# Tuning a minibinder against a Gluconacetobacter inhibitor of vertebrate lysozyme

The surface covered by this 75-residue minibinder has two neighboring parts. One is a stretch of the target's β-sheet, offering hydrophobic side chains and backbone hydrogen-bonding groups. The other is a short, arginine-rich helix with its flanking loops. The target is an inhibitor of vertebrate lysozyme from Gluconacetobacter, possibly just one domain of it.

Target sequence: MMPFVPGSIRRLPACVLIAALACLTMARAHAAGQPQTADLLLEAPYRQAYVAMQRFPDWIRRGRATSAPSSQVTMDGQTYIVGHLCQPHDCGNNQLDIVFAPGGRAAWGLLHTRTDESHPFLQSWLGAPDEKMQALLLRAYAAGNPESR

Starting binder: MKQFYDEDGDIVALVYEYDGELIIDAYQRVGDGDTGDFRPVGEINLDRKTIEIVPLSKEELIKLLKFFVKVIEKL

The predicted pose of the binder on its target:
Amino acid sequence: MMPFVPGSIRRLPACVLIAALACLTMARAHAAGQPQTADLLLEAPYRQAYVAMQRFPDWIRRGRATSAPSSQVTMDGQTYIVGHLCQPHDCGNNQLDIVFAPGGRAAWGLLHTRTDESHPFLQSWLGAPDEKMQALLLRAYAAGNPESR
Amino acid sequence: MKQFYDEDGDIVALVYEYDGELIIDAYQRVGDGDTGDFRPVGEINLDRKTIEIVPLSKEELIKLLKFFVKVIEKL
């Protein structure tokens, strides 16, 4: 009595494999649709604007900041990118919100830093943002810090 | 981390360690005192032995340098 059927490889139909790959690529594209703030700084225009915007504190220069996903905002028919970085292991006390102009032509920042939770934040504008950029940066901060209200 | 104010409350220094280096960041108050707005004006890294200062008037620079000396003396 030999119930064994030797090694017939039953391949999935080519249509099923193609559809599965298409689903995986769509899902992958969705997940990669919001680049990390830190990944933007790997691209020369964005890195150059970022460096021009700020000189210190040192933790934002060394590229080891904790990074959040970026987002997009359309203003006056132009796409701006909003980003967020914080100091590793002390993100509650040391945060940077960033707005990049289209194509990384310029950057503006809002720095919130304090010694600890018993001190008020020092709020610092980087890159001389105008009132529209300041409002965008304040909204970015409030979105990440709902108790700031 | 430690926090110091100059005599007028116009400059705040934050002293902290980052990657094992002792750093002093100075922030100058801007606009009305009620907004709490500041701008970074200088940084000392005591381990790398560096100082960076933004463009300041002569009076502002003297005030900042005197304040840095006072902060360092307390460390």

All structures and binding effects here come from computation, not measurement. Every substitution is in the binder, and each step is compared with the template, meaning the best design so far.

## Step 1: D19E and V54A

Both substitutions fall in loops. Binder Asp19 forms salt bridges with target Arg62 and Arg64, while binder Val54 rests against target Phe56.

The variant is predicted to associate with the target about as readily as the template, which stays unchanged. Glu19 keeps both salt bridges, and Ala54 only grazes target Arg55 and Phe56. The flexible arginines can probably accommodate a longer acid.

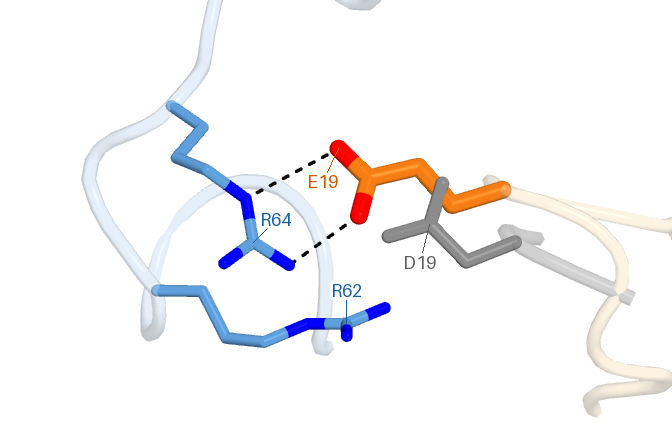
D19E near target Arg62 and Arg64, with the old side chain in gray, the new one in orange and target residues in blue. The close-ups each come from a single predicted structure, whose polar contacts are dashed; the description keeps to bonds found in a majority of the models.

## Step 2: D37L

Binder Asp37, in the loop before strand 4, hydrogen-bonds to target Gln123 and Trp125.

Under D37L, predicted affinity goes up, and the substitution joins the template. Leucine gives up both hydrogen bonds and lies against target Gln123. A likely explanation is that those bonds hardly repay the cost of stripping water from a carboxylate, whereas leucine buries surface cheaply.

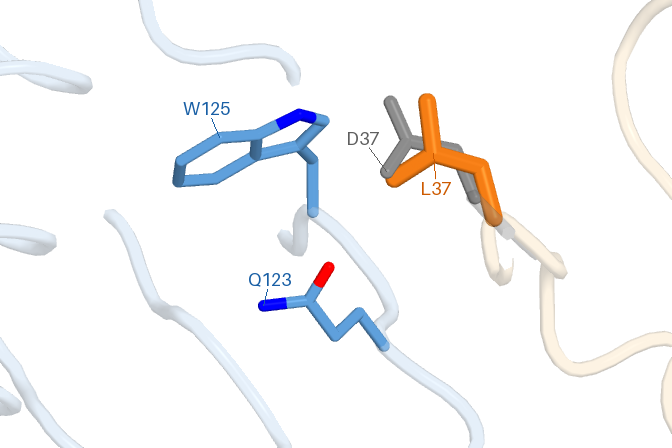
D37L beside target Gln123 and Trp125.

## Step 3: V12W and R48W

Binder Val12, on strand 2, touches target Leu122. Binder Arg48 sits in a loop near the like charge of target Arg62.

Placed in the template, the pair shifts predicted binding very unfavorably and is dropped. Trp12 still meets Leu122, but Trp48 finds no lasting partner. Binder Gly36 loses a backbone hydrogen bond to target Gln123, and binder Phe38 trades its bond to target Ser124 for one to Trp125. Added bulk may be displacing the paired strands, though neither tryptophan is tested alone.

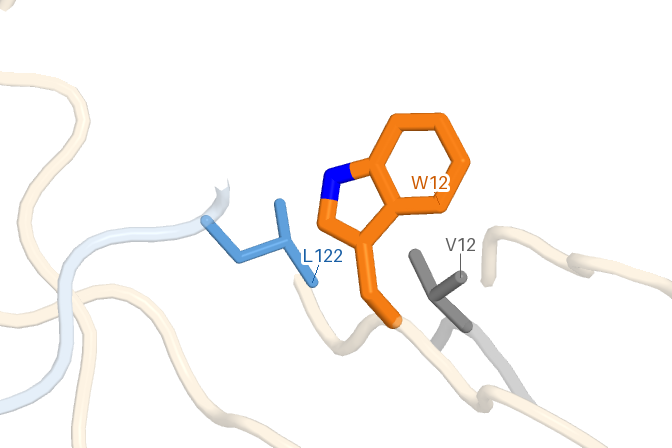
V12W next to target Leu122.

## Step 4: D19E and G36L

Binder Asp19 pairs with target Arg62 in this template, and loop residue Gly36 makes a backbone hydrogen bond with target Gln123.

The modelled variant associates about as readily as the template and is not kept. Glu19 reaches target Arg62 and Arg64, while Leu36 preserves the backbone bond and adds contact with target Pro120. There seems to be room for a side chain here, with no evident reward.

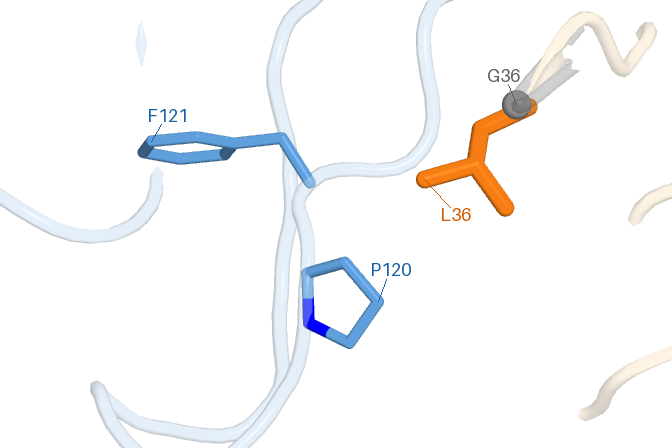
G36L near target Pro120 and Phe121.

## Step 5: F38L and P40T

Both positions are on binder strand 4. Phe38 lies against target Leu122 and hydrogen-bonds through its backbone to Gln123 and Ser124. Pro40 contacts target Phe56 and Leu126.

Predicted affinity falls steeply, so the template stands. The complex cannot be modelled reliably, leaving no new contacts to interpret. Altering two hydrophobic contacts on the pairing strand may loosen its fit, but their separate effects are unknown.

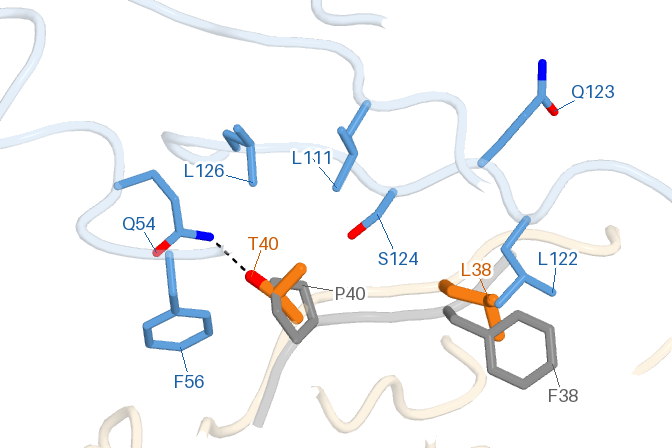
F38L and P40T with target residues including Phe56, Leu122, Gln123, Ser124 and Leu126.

## Step 6: E21N and F38Y

Binder Glu21, on strand 3, forms a salt bridge with target Arg62 and sits near the like-charged Asp58. Binder Phe38 covers target Leu122 and bonds to Gln123 and Ser124.

Together these move predicted binding sharply for the worse, and neither is retained. Asn21 scarcely reaches Arg62. Tyr38 keeps Leu122, but its backbone now bonds to target Gln123 and Trp125, and binder Gly36 loses its bond to Gln123. The missing salt bridge is a plausible cause, although the strand pairing changes too.

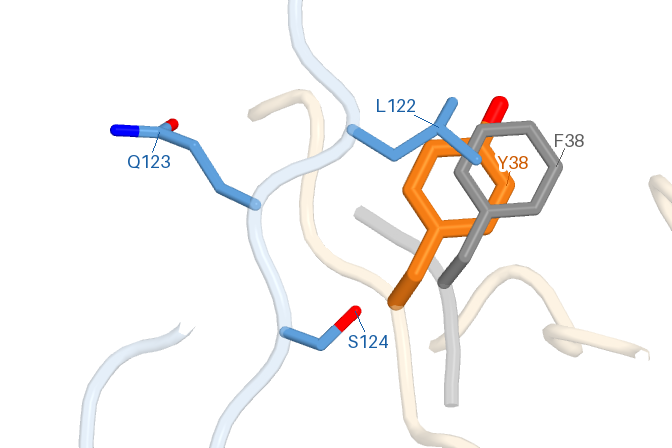
F38Y alongside target Leu122, Gln123 and Ser124.

## Step 7: E43T and I53T

Binder Glu43, on strand 4, contacts target Phe56, forms a salt bridge with Arg61 and hydrogen-bonds to the backbone of Asp58, close to that residue's negative charge. Binder Ile53, on strand 5, only brushes target Arg55.

This variant is predicted to associate more readily than the template and replaces it. Thr43 keeps only the Phe56 contact, and Thr53 skims the same ring. Binder Asp25 now bonds to the Asp58 backbone, and binder Glu21 no longer crowds its charge. Reduced repulsion may outweigh the lost salt bridge, though the credit belongs to the pair.

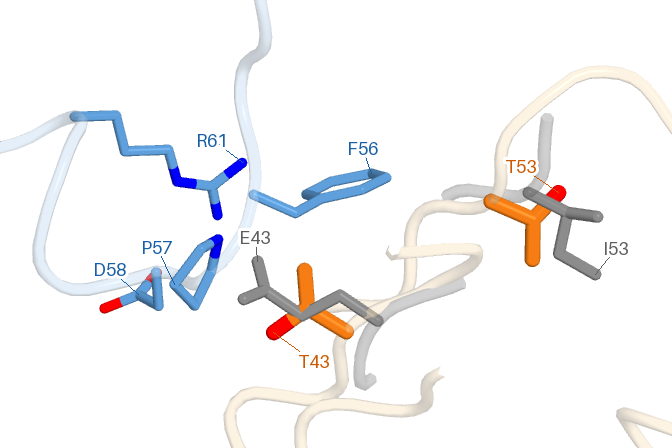
E43T and I53T near target Phe56, Pro57, Asp58 and Arg61.

## Step 8: E21D and F38I

Binder Glu21 pairs with target Arg62, while binder Phe38 sits on target Leu122 and bonds to Gln123 and Ser124.

Under these substitutions, computed affinity drops heavily, and both are discarded. Asp21 keeps the salt bridge, and Ile38 keeps the backbone bonds while touching all three strand residues. However, binder Gln3, Leu14 and Tyr27 lose contact with target His119, Leu122 and Thr113, respectively. A branched side chain may fit this cluster less well than a flat ring, but the shorter acid could also contribute.

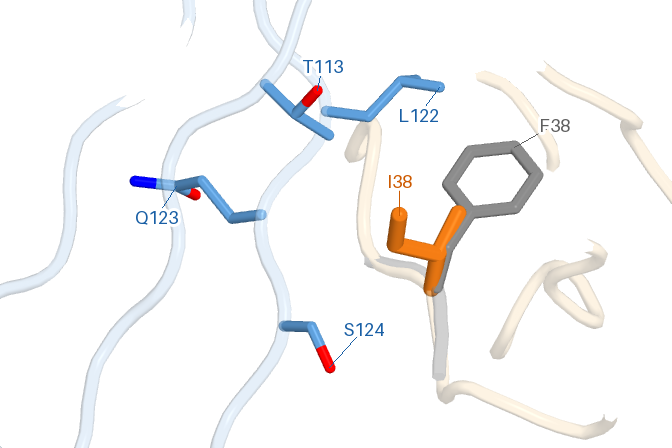
F38I with target Thr113, Leu122, Gln123 and Ser124.

## Step 9: Q3F

Binder Gln3, on strand 1, hydrogen-bonds to target Thr115 and leans on His119.

Q3F shifts predicted binding strongly downward and is left out. Phe3 touches Thr115 but has neither the hydrogen bond nor the His119 contact. This polar target loop seems to suit a modest, flexible side chain better than a bulky ring.

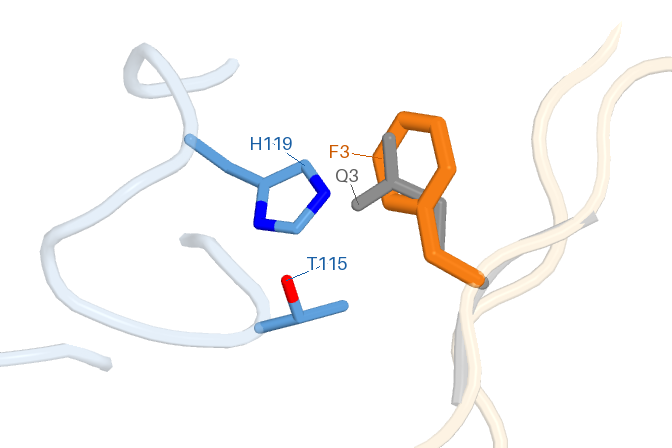
Q3F beside target Thr115 and His119.

## Step 10: Y16F

Binder Tyr16, on strand 2, makes only glancing contact with target Pro57, Asp58, Trp59 and Gln87.

The Y16F variant is expected to associate about as readily as the template, so tyrosine stays. Phe16 meets target Asn94, binder Leu14 gains target Thr115, and binder Tyr18 loses target Trp59. The hydroxyl apparently contributes little in this template, or the small changes cancel.

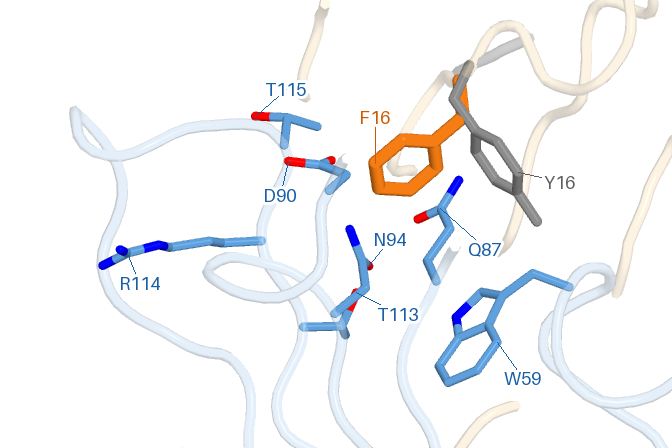
Y16F among target residues including Trp59, Gln87 and Asn94.

## Step 11: Y18F and R39K

Binder Tyr18, on strand 2, lies against target Trp59, Arg62, Gln87 and Pro88. Binder Arg39, on strand 4, just grazes target Ser124.

Predicted affinity holds steady, as does the template. Phe18 keeps every contact except Trp59, and Lys39 remains marginal. Neither the hydroxyl nor the particular basic group appears important.

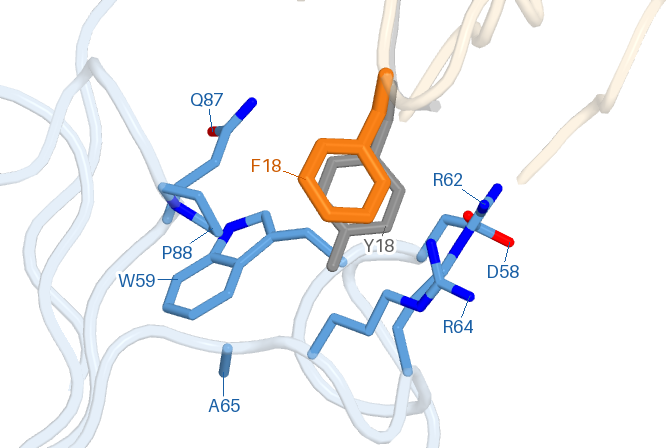
Y18F with target residues including Trp59, Arg62, Gln87 and Pro88.

## Step 12: L14H and Y18E

On binder strand 2, Leu14 touches target Thr113 and Leu122, and Tyr18 touches target Trp59, Arg62, Gln87 and Pro88.

Placed in the template, these shift predicted binding favorably, and both carry forward. His14 keeps leucine's partners and adds target Arg114 and Thr115. Glu18 lies along Arg62 and hydrogen-bonds to Gln87, while binder Tyr16 gains a bond to the Trp59 backbone. Binder Gln3 still touches Thr115 without its hydrogen bond, so that bond seems dispensable. Histidine plausibly suits the partly polar sheet, and glutamate the nearby arginines, but their contributions cannot be separated.

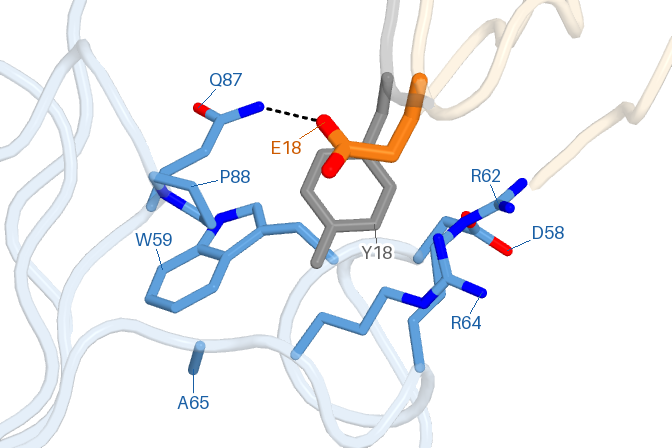
Y18E with target residues including Trp59, Arg62, Arg64 and Gln87.

## Step 13: D19W and Y27W

Binder Asp19 forms salt bridges with target Arg62 and Arg64. Binder Tyr27, on strand 3, covers target Leu111, Thr113 and Leu122.

The variant is predicted to associate far less readily than the template and is set aside. Trp19 touches Trp59 and both arginines but cannot pair with their charges, and Trp27 exchanges Leu111 for target Pro57. Binder Tyr16 and Glu18 also lose their holds on Trp59 and Arg62. Lost charge pairing, excess bulk or both could be responsible.

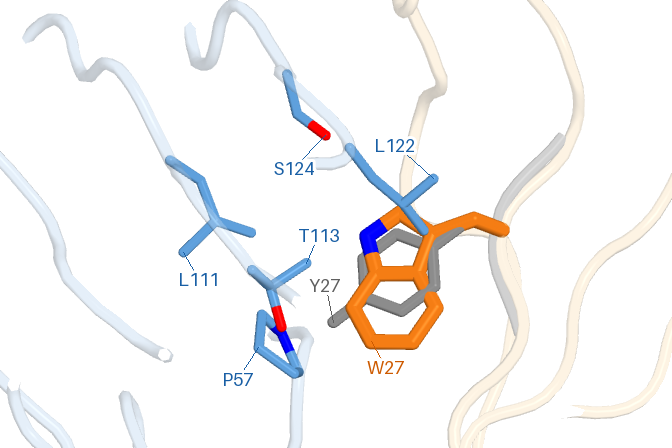
Y27W near target Pro57, Leu111, Thr113 and Leu122.

## Step 14: F38Y

Binder Phe38, which rests on target Leu122 and bonds to Gln123 and Ser124, now changes alone.

Under F38Y, modelled affinity holds steady, and phenylalanine remains. Tyr38 preserves all those interactions, although binder Tyr27 slips off target Leu111 and binder Asp19 lies less snugly against target Arg64. The hydroxyl seems tolerated, which points toward E21N as the trouble in step 6, with the caveat that the template has since changed.

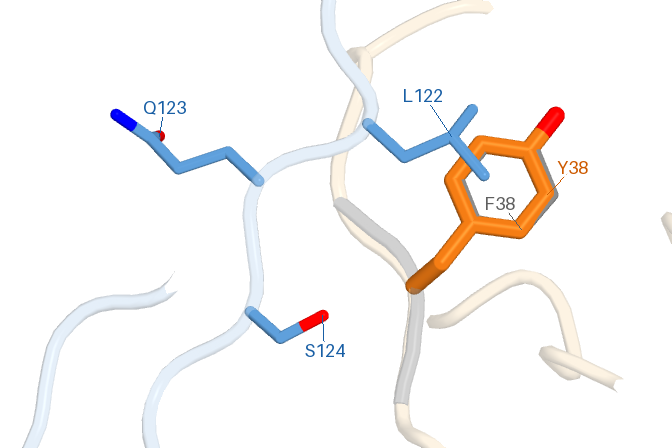
F38Y against target Leu122, Gln123 and Ser124.

## Step 15: D19E and F38Y

Binder Asp19 bridges target Arg62 and Arg64, and binder Phe38 engages target Leu122, Gln123 and Ser124.

The combination leaves predicted binding about where it was and is not adopted. Both salt bridges persist, as do the strand contacts. Charge at position 19 and a ring at position 38 appear to count for more than the exact residues.

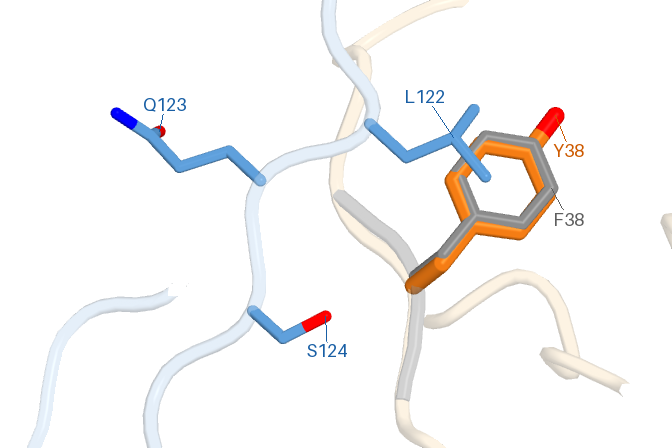
F38Y, from the double variant, with target Leu122, Gln123 and Ser124.

## Step 16: Q3R and T53E

Binder Gln3 rests against target Thr115, and binder Thr53 lightly touches target Phe56.

The computed variant associates less readily than the template, which is retained. Arg3 leaves Thr115 for target His119 and Leu122 and bonds to the Pro120 backbone. Glu53 only skims target Arg55 and Phe56, and binder Tyr16 loses its bond to target Trp59. As in step 9, a larger residue may fit poorly at position 3, though T53E could share the blame.

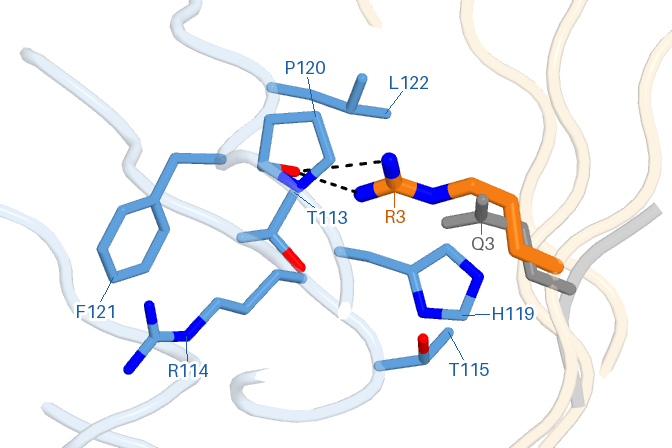
Q3R near target Thr115, His119, Pro120 and Leu122.

## Step 17: I23H and P40T

Binder Ile23, on strand 3, contacts target Asp58. Binder Pro40 nestles among target Gln54, Phe56, Ser124 and Leu126.

Predicted affinity goes down sharply, and the template is unchanged. His23 still touches Asp58, but Thr40 keeps only Phe56 while adding a backbone bond to target Trp125. Binder His14, Tyr16 and Glu18 lose interactions with target Arg114, Trp59 and Arg62, respectively. Threonine's backbone NH, which proline lacks, may encourage a different strand pairing. P40T also features in step 5, making it a suspect, but it is never isolated.

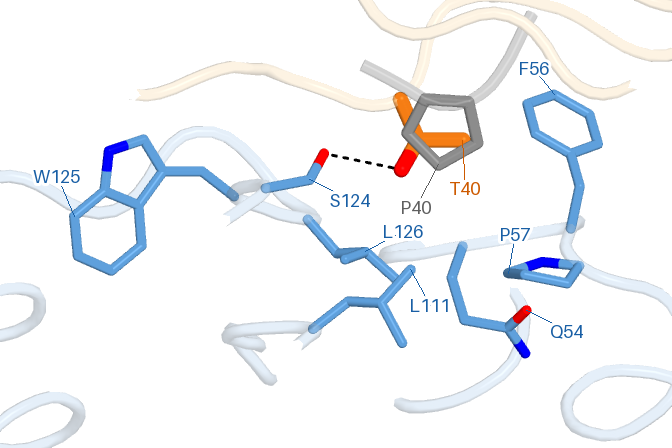
P40T among target residues including Gln54, Phe56, Ser124, Trp125 and Leu126.

## The resulting design

The best design is the template from step 12, carrying L14H, Y18E, D37L, E43T and I53T. It is predicted to bind far better than the starting design, with a confidently modelled interface.

Final binder: MKQFYDEDGDIVAHVYEEDGELIIDAYQRVGDGDTGLFRPVGTINLDRKTIETVPLSKEELIKLLKFFVKVIEKL

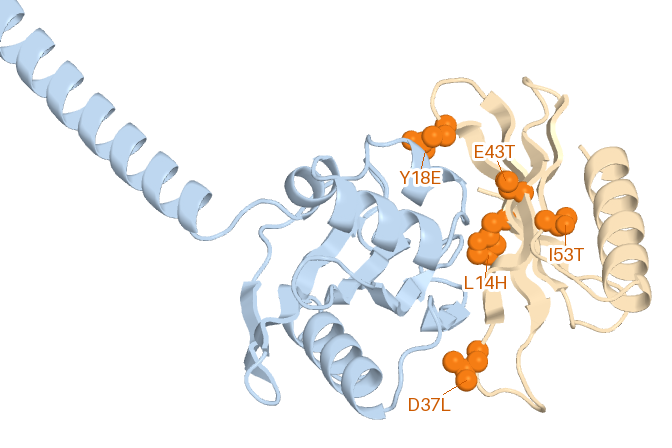
The whole final complex, with the target in pale blue, the binder in pale orange and side chains that differ from the start as orange spheres.

## What this target wants from a binder

Along the target strand from Leu122 to Leu126, the predictions favor backbone pairing through binder positions 36 and 38, supported by leucine at 37, phenylalanine or tyrosine at 38, and proline at 40. Binder Val12, His14 and Tyr27 complete the cover over target Leu122, with Gln3 beside target Thr115.

Around target Arg62 and Arg64, they favor acids: glutamate at binder positions 18 and 21, and aspartate or glutamate at 19. Near target Phe56 and Asp58, they favor a small neutral residue at 43, seen here together with Thr53.

The predictions argue against phenylalanine at binder position 3. More tentatively, since these come from paired substitutions, they disfavor arginine there, tryptophan at 12, 19 or 27, an aliphatic residue at 38, and the loss of Pro40 or of the charge at 21.